The target is an NTF2 fold domain-containing protein from Enterobacteriaceae, shown here as a chain of 75 residues that may be one domain of a larger protein.

Target sequence: MDFLVNSREMALELSYVYVKYIYGKEKAEFQKPYSITDDNAYWKIEGKKPETLGGNFTILIAKKDGQVLNVIHTK

The site lies where a helix meets the edge of a sheet. The helix offers Y18, Y21, I22, Y23 and K27. The strands add Y42, K44, E46, T58, L60 and the run L69 to H73, while K49, Q67, V68, T74 and K75 sit in loops. So the surface mixes greasy and aromatic patches with several lysines and a single acid, E46.

The binder is an antibody Fv, a heavy and a light variable domain, numbered sequentially along each chain.

Starting design: VH: QVQLVQSGAEVKETGESLNISCKVSGNSFTDYFISWVRQMPGNGLEWMGRIYPENSLTNYRPSFQGHVTISADKSTSTAYLQWRSLKASDTAMYYCARSDKYDKEIGESYGSFAIWGQGTMVTVSS VL: EIVMTQSPLTLPVTPGAPASISCRSSQSLLLDDEDNFLDWYLQKPGQSPQLLIYLASIRASGVPDRFSGSGSGTDFTLKISRVEAEDVGVYYCMQSLVGYDFGQGTRLEIK

The two are predicted to dock like this:
């Protein structure tokens, strides 16, 4: 296998860890369940959009080595 | 007000090691990304990598991975760019730049390079 | 890696005239049909780069309103409504969606 992060489950677990340390545990927990898109060379993971005011995270994780290519929290 | 103050110019030879620094003053160091940007003589800007000092989360442009190391020292509010073995092609101006994590909820956080260091000129001769 | 292509590479402008710089990306910079992750920077002679525009169209603090950004997806434009002497330098677009990639730069010159 040429990719370290080669499963949706692994990508989802890594995203929780990354989001927790960047945006805090409350956001990481509150935005479950996460959605995930296979986007060629990276995984795109999104927190659940809230029904009220607030936003969600988006994180792009490289399949090859698990690097965070971007981490974003929108409205 | 926040300033990024970089270490002084360096003149080195091929194969030598080097560590240049970027000291952040004024604000919390650990809540911001620090990036390193290269500008070769007469050329444009090239992002090399970044670090989030709170947890040392580090990202590299693939072409620089393994050639340079980015690190941070929380106790001195300083980020570093390090080479184990310099090449002549490492001759360039190196900038550090600070960005926030992107977070529109608080209105002023974005991932853009709003604050830059003054640059460190590195000259490598063979 | 996203390839960022600027045009023109050199832009001579008469003082007081408008200027326009194009930037095209090899991939869309629009996330979730909301924001375009495209910045503009100016590097004046002998200086560090400075942020002008972020999210394609939002002026950074302290940037004069003669600077404006527009575009979406893969095609972006920086406009200067009236070029001043202090606007001389190299203008870079940068994508910030997947890593960071700069355009090759546009040198603005007063003729």
């Amino acid at each position: 296998m040429d990719f370290l992060v080669n499963s949706r489950e692994m990508a989802l677990e890594l995203s929780y860890v990354y989001v927790k340390y960047i945006y805090g545990k409350e956001k990481a927990e509150f935005q479950k369940p996460y959605s995930i898109t296979d986007d060629n060379a990276y995984w795109k993971i999104e927190g659940k959009k809230p029904e009220t005011l607030g936003g969600n995270f988006t994180i792009l994780i490289a399949k090859k080595d698990g690097q965070v290519l971007n981490v974003i929290h929108t409205k | 007000q926040v300033q990024l103050v970089q270490s002084g110019a360096e003149v080195k030879e091929t194969g030598e090691s080097l560590n240049i620094s970027c000291k952040v003053s004024g604000n919390s160091f650990t809540d911001y990304f620090i990036s390193w940007v290269r500008q070769m003589p007469g050329n444009g800007l090239e992002w090399m990598g970044r670090i989030y000092p709170e947890n040392s989360l580090t990202n590299y442009r693939p072409s620089f991975q393994g050639h340079v190391t980015i690190s941070a020292d929380k106790s001195t509010s300083t980020a570093y760019l390090q080479w184990r073995s310099l090449k002549a092609s490492d001759t360039a101006m190196y900038y550090c730049a600070r960005s926030d994590k992107y977070d529109k909820e608080i209105g002023e956080s974005y991932g853009s390079f709003a604050i830059w260091g003054q640059g460190t000129m590195v000259t490598v001769s063979s | 890696e996203i390839v960022m292509t600027q045009s023109p590479l050199t832009l001579p402008v008469t003082p007081g005239a408008p200027a326009s710089i194009s930037c095209r990306s090899s991939q869309s910079l629009l996330l979730d049909d909301e924001d375009n992750f495209l910045d503009w920077y100016l590097q004046k002679p002998g200086q560090s780069p400075q942020l002008l525009i972020y999210l394609a169209s939002i002026r950074a603090s302290g940037v004069p309103d003669r600077f404006s950004g527009s575009g979406s997806g893969t095609d972006f434009t920086l406009k200067i409504s009236r070029v001043e002497a202090e606007d001389v330098g190299v203008y870079y677009c940068m994508q910030s969606l997947v890593g960071y990639d700069f355009g090759q730069g546009t040198r603005l010159e007063i003729k």

In the starting model, heavy L57 packs against the target's Y18 and V68, heavy CDR-H3 runs alongside Y23 and H73, and the light chain covers K44, L69 and N70. Each round below tests a replacement, or several together, on the parent sequence, meaning the best design so far. Structures and outcomes alike are computed; nothing here has been measured.

## Round 1: heavy R50W + light L31N + light F37Y

What happens when CDR-H2 swaps an arginine for tryptophan while CDR-L1 trades leucine for asparagine and phenylalanine for tyrosine?

Prediction: the variant is about as good a predicted binder as the parent sequence, which stays in place. In the parent, heavy R50 only grazes V68, L69 and N70, light L31 rests on T58 and I72, and light F37 also meets I72. None of the three new side chains is placed with confidence, so the contacts cannot explain the tie.

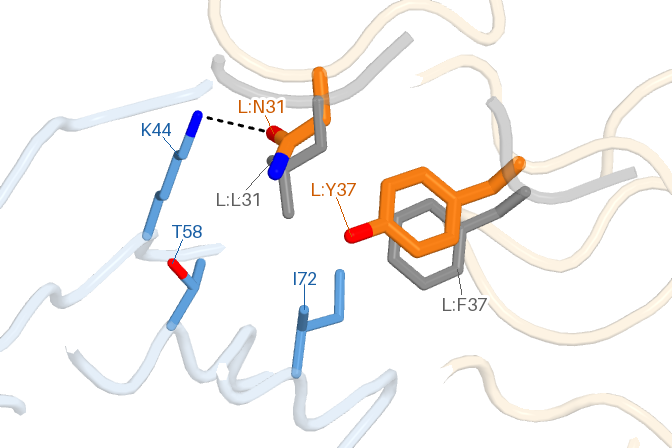
Light L31N and F37Y near target K44, T58 and I72, with old side chains gray, new ones orange and target residues blue. These views use one predicted model apiece and draw its polar contacts as dashes; the text goes by what most predictions agree on, which may be fewer bonds.

## Round 2: heavy S109T

Does one extra methyl group matter in CDR-H3, at heavy position 109?

Prediction: it is predicted to be harmless, with no real change, and the parent sequence is kept. Heavy S109 has no lasting contact with the target, and T109 is not confidently placed. A small polar residue replaces another at a spot away from the target, which probably accounts for the tie.

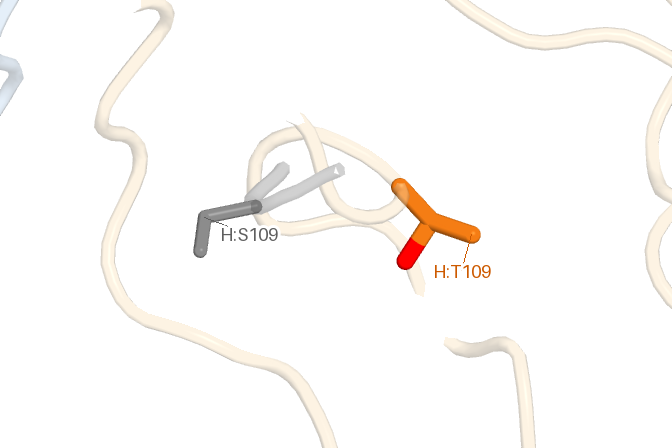
Heavy S109T laid onto the earlier design's pose, with no target residue close enough to be drawn.

## Round 3: heavy Y52G + heavy L57V + heavy D103G

Can the heavy chain give up side chain at three places, two in CDR-H2 and one in CDR-H3?

Prediction: the calculation sees no clear difference, and the parent sequence stands. Heavy Y52 had only brushed Y21 and I22, and G52 loses even that. V57 keeps Y18 but drops V68. G103 gives up the salt bridge with K27 and the packing on Y23 and H73, yet gains a backbone hydrogen bond with H73. Heavy F33 also picks up V71. Gains elsewhere may offset the losses, though the three effects cannot be separated.

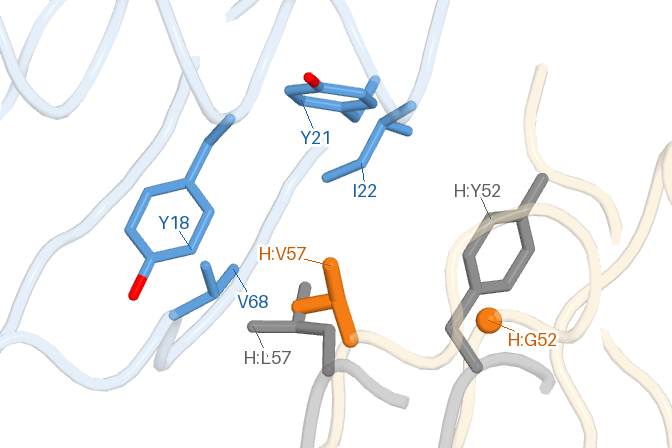
Heavy Y52G and L57V beside target Y18, Y21, I22 and V68.

## Round 4: heavy N55F + heavy L57M

What if CDR-H2 faces the target's helix with phenylalanine in place of asparagine at 55, and methionine in place of leucine at 57?

Prediction: the pair is favored by the calculation and becomes the new parent sequence. Heavy N55 barely reached Y21, whereas F55 packs against Y18, Y21 and I22. M57 keeps the contacts L57 had, with Y18 and V68. A likely reason is that an aromatic ring suits this greasy, tyrosine-rich helix better than a polar amide, but the two replacements were not tested apart.

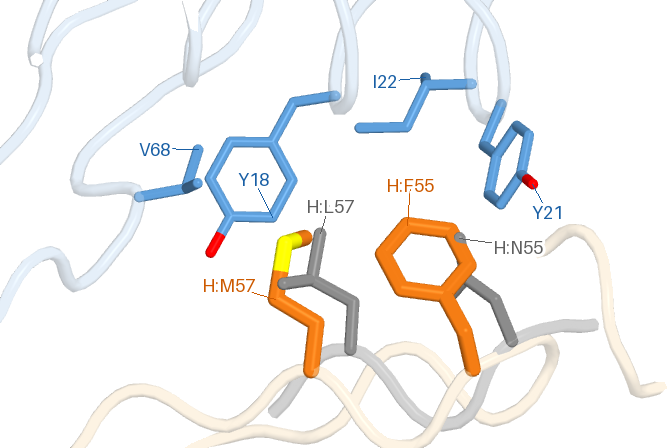
Heavy N55F and L57M against target Y18, Y21, I22 and V68.

## Round 5: heavy N59Y + light D32A + light G99N

How does the interface respond to a tyrosine at the end of CDR-H2, an alanine in CDR-L1 and an asparagine in CDR-L3?

Prediction: the modelled interface deteriorates, and the parent sequence is retained. There, heavy N59 hydrogen-bonds to Q67, light D32 forms a salt bridge with K44 while sitting near the like-charged E46, and light G99 pairs with L69 backbone to backbone. None of the new residues is confidently placed. Alanine cannot replace D32's polar contact, which may contribute, but the blame cannot be divided.

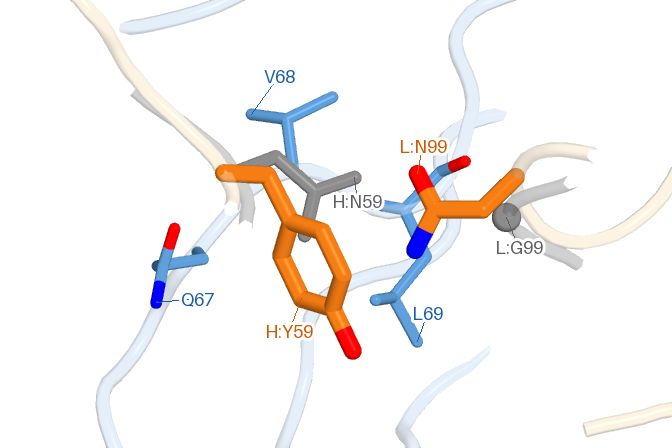
Heavy N59Y and light G99N near target Q67, V68 and L69.

## Round 6: light G99L

Light G99, in CDR-L3, has no side chain to offer. What does a leucine do there?

Prediction: predicted binding is stronger, and L99 enters the parent sequence. The backbone hydrogen bond with L69 survives, and the new side chain packs on L69 as well. Greasy against greasy is the probable benefit. It outweighs two losses in the heavy chain, the backbone hydrogen bond from Y60 to Q67 and the packing of K104 on T74.

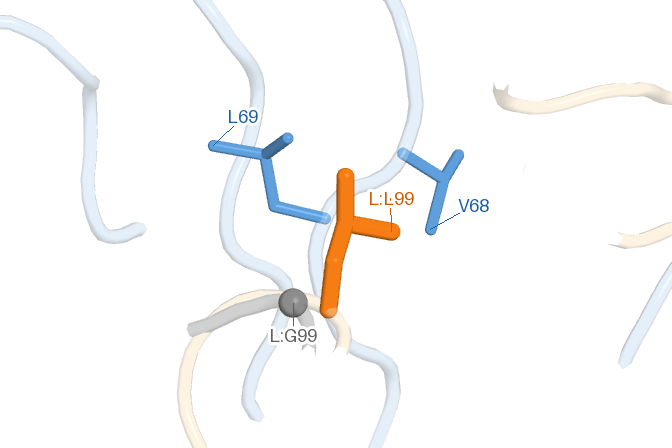
Light G99L beside target V68 and L69.

## Round 7: heavy M57D

Could heavy position 57, in the middle of CDR-H2, carry an acid?

Prediction: this variant is a far poorer predicted binder, so M57 stays. The methionine packs on Y18 and V68, while the aspartate has no confident placement. The likely problem is a charged side chain where the target presents an aromatic ring and a valine.

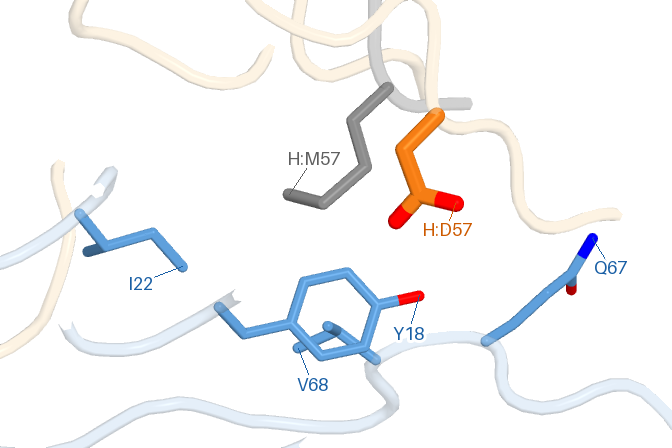
Heavy M57D near target Y18, I22, Q67 and V68.

## Round 8: heavy E105M

Heavy E105, in CDR-H3, carries a negative charge close to target lysines. Is that charge needed?

Prediction: swapping it for methionine leaves the predicted strength about level, and the parent sequence does not change. E105 makes a salt bridge with K27 and packs on K75; M105 keeps only the K75 contact. The hydrogen bond from the heavy K101 side chain to the backbone of I22 also goes. The tie suggests that the K27 salt bridge adds little to the predicted result here.

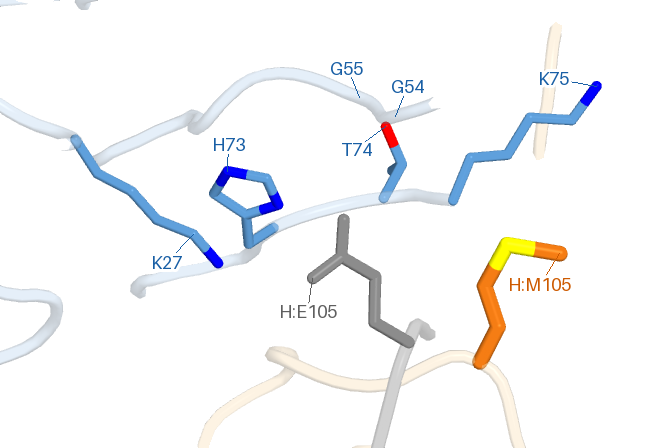
Heavy E105M near target K27, G54, G55, H73, T74 and K75.

## Round 9: light S96H

What does a histidine bring to CDR-L3 at light position 96, in place of a small serine?

Prediction: the modelled interface improves, and H96 is carried forward. The residue's own contact looks unchanged, a backbone hydrogen bond to N70 both before and after. The one listed gain is distant, with heavy K104 packing on T74 again. These contacts do not really explain the improvement, so the histidine's contribution remains unclear.

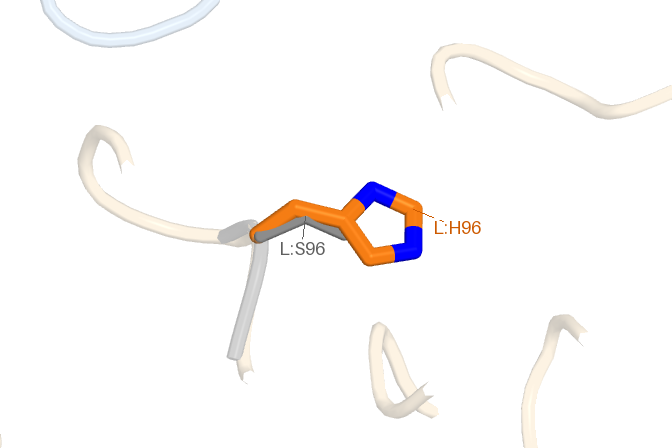
Light S96H, with no target residue close enough to be drawn.

## Round 10: heavy R50H + heavy F55Y + light E34R

How do two changes in CDR-H2, arginine to histidine and phenylalanine to tyrosine, combine with a reversed charge in CDR-L1?

Prediction: the trio is strongly disfavored by the calculation, and the parent sequence remains. In it, the heavy R50 side chain hydrogen-bonds to the backbone of V68, heavy F55 packs on Y21, and light E34 lightly touches K49 and T74. No new residue is confidently placed. Setting an arginine near K49 brings like charges together, which may hurt, but the share of each replacement is unknown.

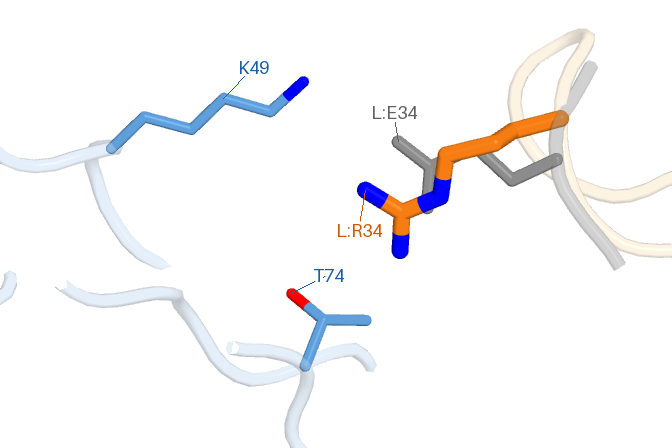
Light E34R near target K49 and T74.

## Round 11: heavy G111I

Heavy G111 sits late in CDR-H3 and makes no steady contact. Is there room for an isoleucine?

Prediction: the replacement is predicted to be harmful, and G111 is kept. I111 makes no steady contact either, and heavy D103 even gains a salt bridge with K27. The contacts therefore give no direct cause. Perhaps the much bulkier side chain disturbs the loop.

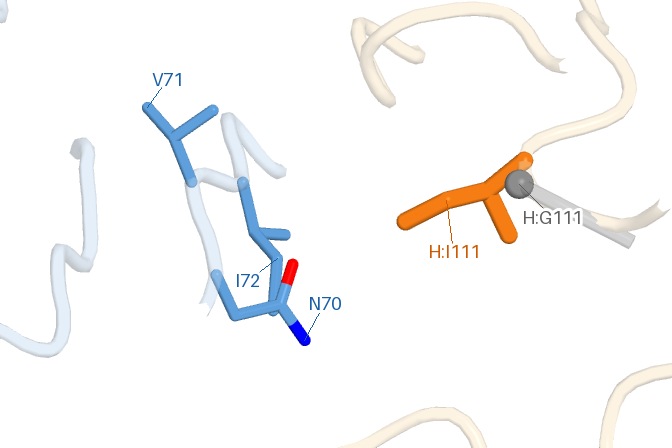
Heavy G111I near target N70, V71 and I72.

## Round 12: heavy M57I + heavy E108Y + light L99T

What if M57 becomes a branched isoleucine, CDR-H3 gains a tyrosine at 108, and light L99 becomes the smaller, more polar threonine?

Prediction: predicted binding is much weaker, and the parent sequence holds. On paper the new residues keep busy: I57 packs on Y18 and I22 but loses V68, Y108 reaches T74 and K75, and T99 keeps both its contacts with L69. Meanwhile heavy Y102 loses its backbone hydrogen bonds with Y23 and H73. That loss may matter more than the added packing, though no single replacement can be singled out.

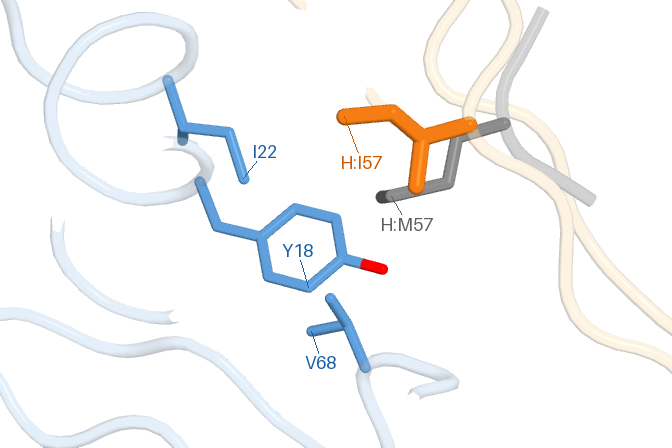
Heavy M57I beside target Y18, I22 and V68.

## Round 13: heavy Y102V + light L31T + light L99F

Can CDR-H3 do without its tyrosine at 102 while the light chain takes threonine at 31 and phenylalanine at 99?

Prediction: the combination is a far poorer predicted binder and is set aside. In the parent sequence, heavy Y102 packs on I72 and its backbone bonds with Y23 and H73, light L31 lightly touches K44, T58 and I72, and light L99 covers L69. Confident placement is lost at all three positions. Valine lacks tyrosine's large ring, a plausible part of the trouble, but the round does not isolate it.

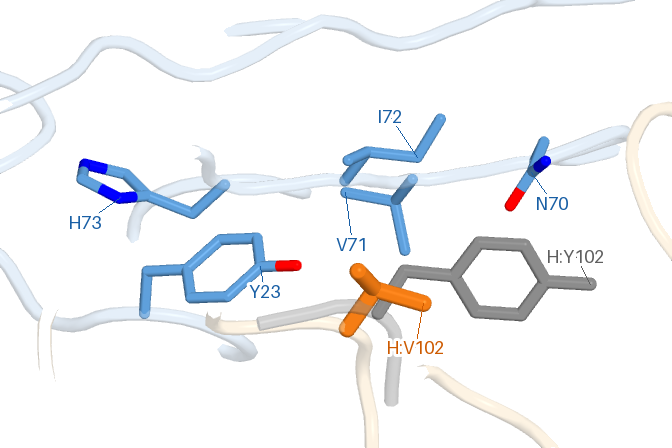
Heavy Y102V near target Y23, N70, V71, I72 and H73.

## Round 14: heavy S109T + light D32N + light F37L

Heavy S109T returns, now joined by two CDR-L1 changes, aspartate to asparagine at 32 and phenylalanine to leucine at 37. What does the set do?

Prediction: the modelled interface improves by a wide margin, and all three replacements join the parent sequence. Light D32 had a salt bridge with K44 but sat near E46; N32 hydrogen-bonds to K44, E46 and T58. A neutral, polar side chain probably suits this mixed-charge spot better than an acid. L37 swaps packing on I72 for a faint touch on N70, and T109 still meets nothing. In CDR-H3, the backbone bonds to Y23 and H73 pass from Y102 to K101. Credit belongs to the set.

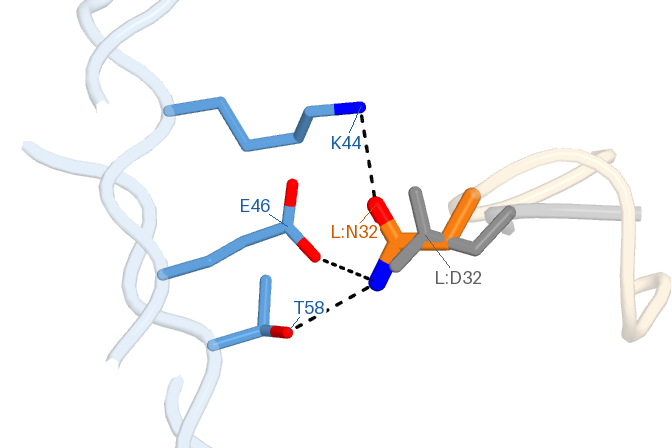
Light D32N among target K44, E46 and T58.

## Round 15: light L99G

With the rest of the interface now changed, does light L99 still matter if it goes back to glycine?

Prediction: the reversal is severely harmful in the calculation, so L99 stays. G99 keeps the backbone hydrogen bond with L69 but loses the side-chain packing. Heavy K101 also gives up its backbone bonds to Y23 and H73, although Y102 regains one to Y23. The missing greasy contact is the likeliest reason.

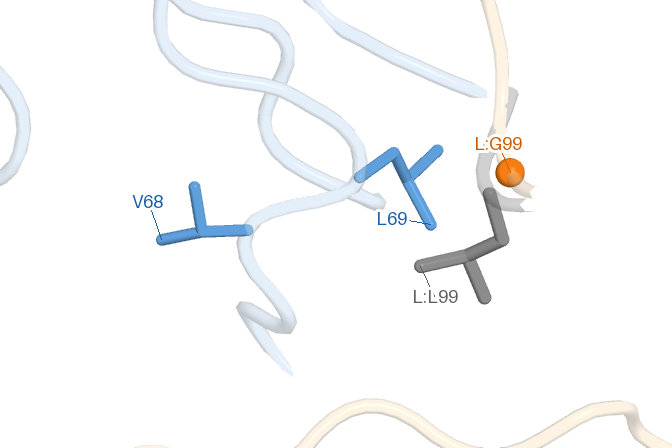
Light L99G beside target V68 and L69.

## Round 16: heavy F33L

Heavy F33, in CDR-H1, is aromatic. Will a leucine, also greasy, serve as well?

Prediction: no, the variant is a much poorer predicted binder, and F33 is retained. F33 packs on V71, while L33 has no steady contact. Both residues are hydrophobic, so the difference probably lies in the size and shape of the ring. New contacts elsewhere, including a hydrogen bond from the heavy R50 side chain to the backbone of L69, do not make up for it.

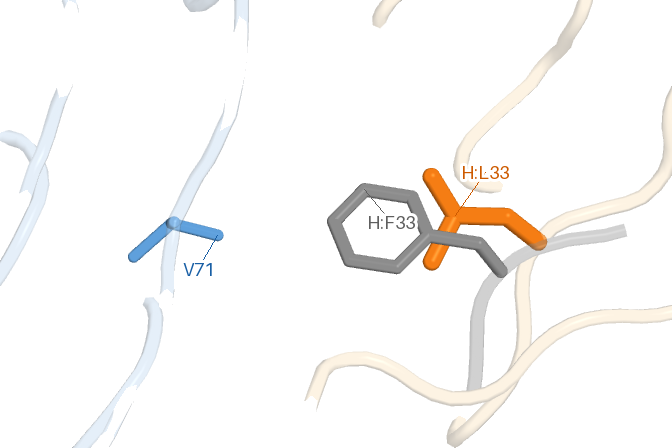
Heavy F33L near target V71.

## The design that leads

The best design overall is the parent sequence set in round 14, with heavy N55F + L57M + S109T and light D32N + F37L + S96H + G99L. Its predicted binding is far stronger than that of the starting design, and its interface is modelled with confidence.

Final design: VH: QVQLVQSGAEVKETGESLNISCKVSGNSFTDYFISWVRQMPGNGLEWMGRIYPEFSMTNYRPSFQGHVTISADKSTSTAYLQWRSLKASDTAMYYCARSDKYDKEIGETYGSFAIWGQGTMVTVSS VL: EIVMTQSPLTLPVTPGAPASISCRSSQSLLLNDEDNLLDWYLQKPGQSPQLLIYLASIRASGVPDRFSGSGSGTDFTLKISRVEAEDVGVYYCMQHLVLYDFGQGTRLEIK

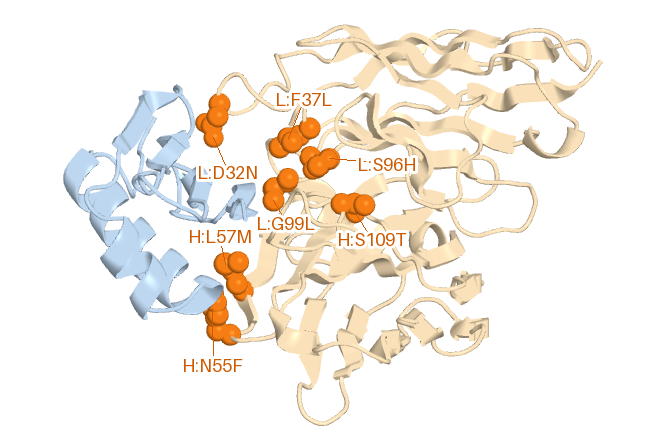
The whole final complex, target pale blue and binder pale orange, with the side chains that differ from the start as orange spheres.

## What this target wants from a binder

The predictions favor a greasy CDR-H2 against the helix. Heavy 55 looks best as phenylalanine, facing Y21 and I22, though it was only tested alongside other changes. Heavy 57 suits methionine, over Y18 and V68; an acid there is the clearest thing to avoid, while valine and isoleucine were tried only in combinations that brought no gain.

The sheet edge asks for two well-fitted hydrophobic residues. Heavy 33 should keep its phenylalanine on V71, since leucine alone fails. Light 99 should be leucine on L69: going from glycine to leucine helps and going back hurts, while asparagine, threonine and phenylalanine appear only in losing combinations.

At light 32, between K44 and E46, a neutral side chain that can hydrogen-bond looks preferable to either an acid or alanine, with the caution that both comparisons included other changes. Histidine at light 96 is favored for reasons the contacts do not show.

In CDR-H3, the backbone bonds of K101 and its neighbors with Y23 and H73 seem worth protecting, and bulk at heavy 111 is best avoided. Heavy 105 is more forgiving, since losing its charge changed little.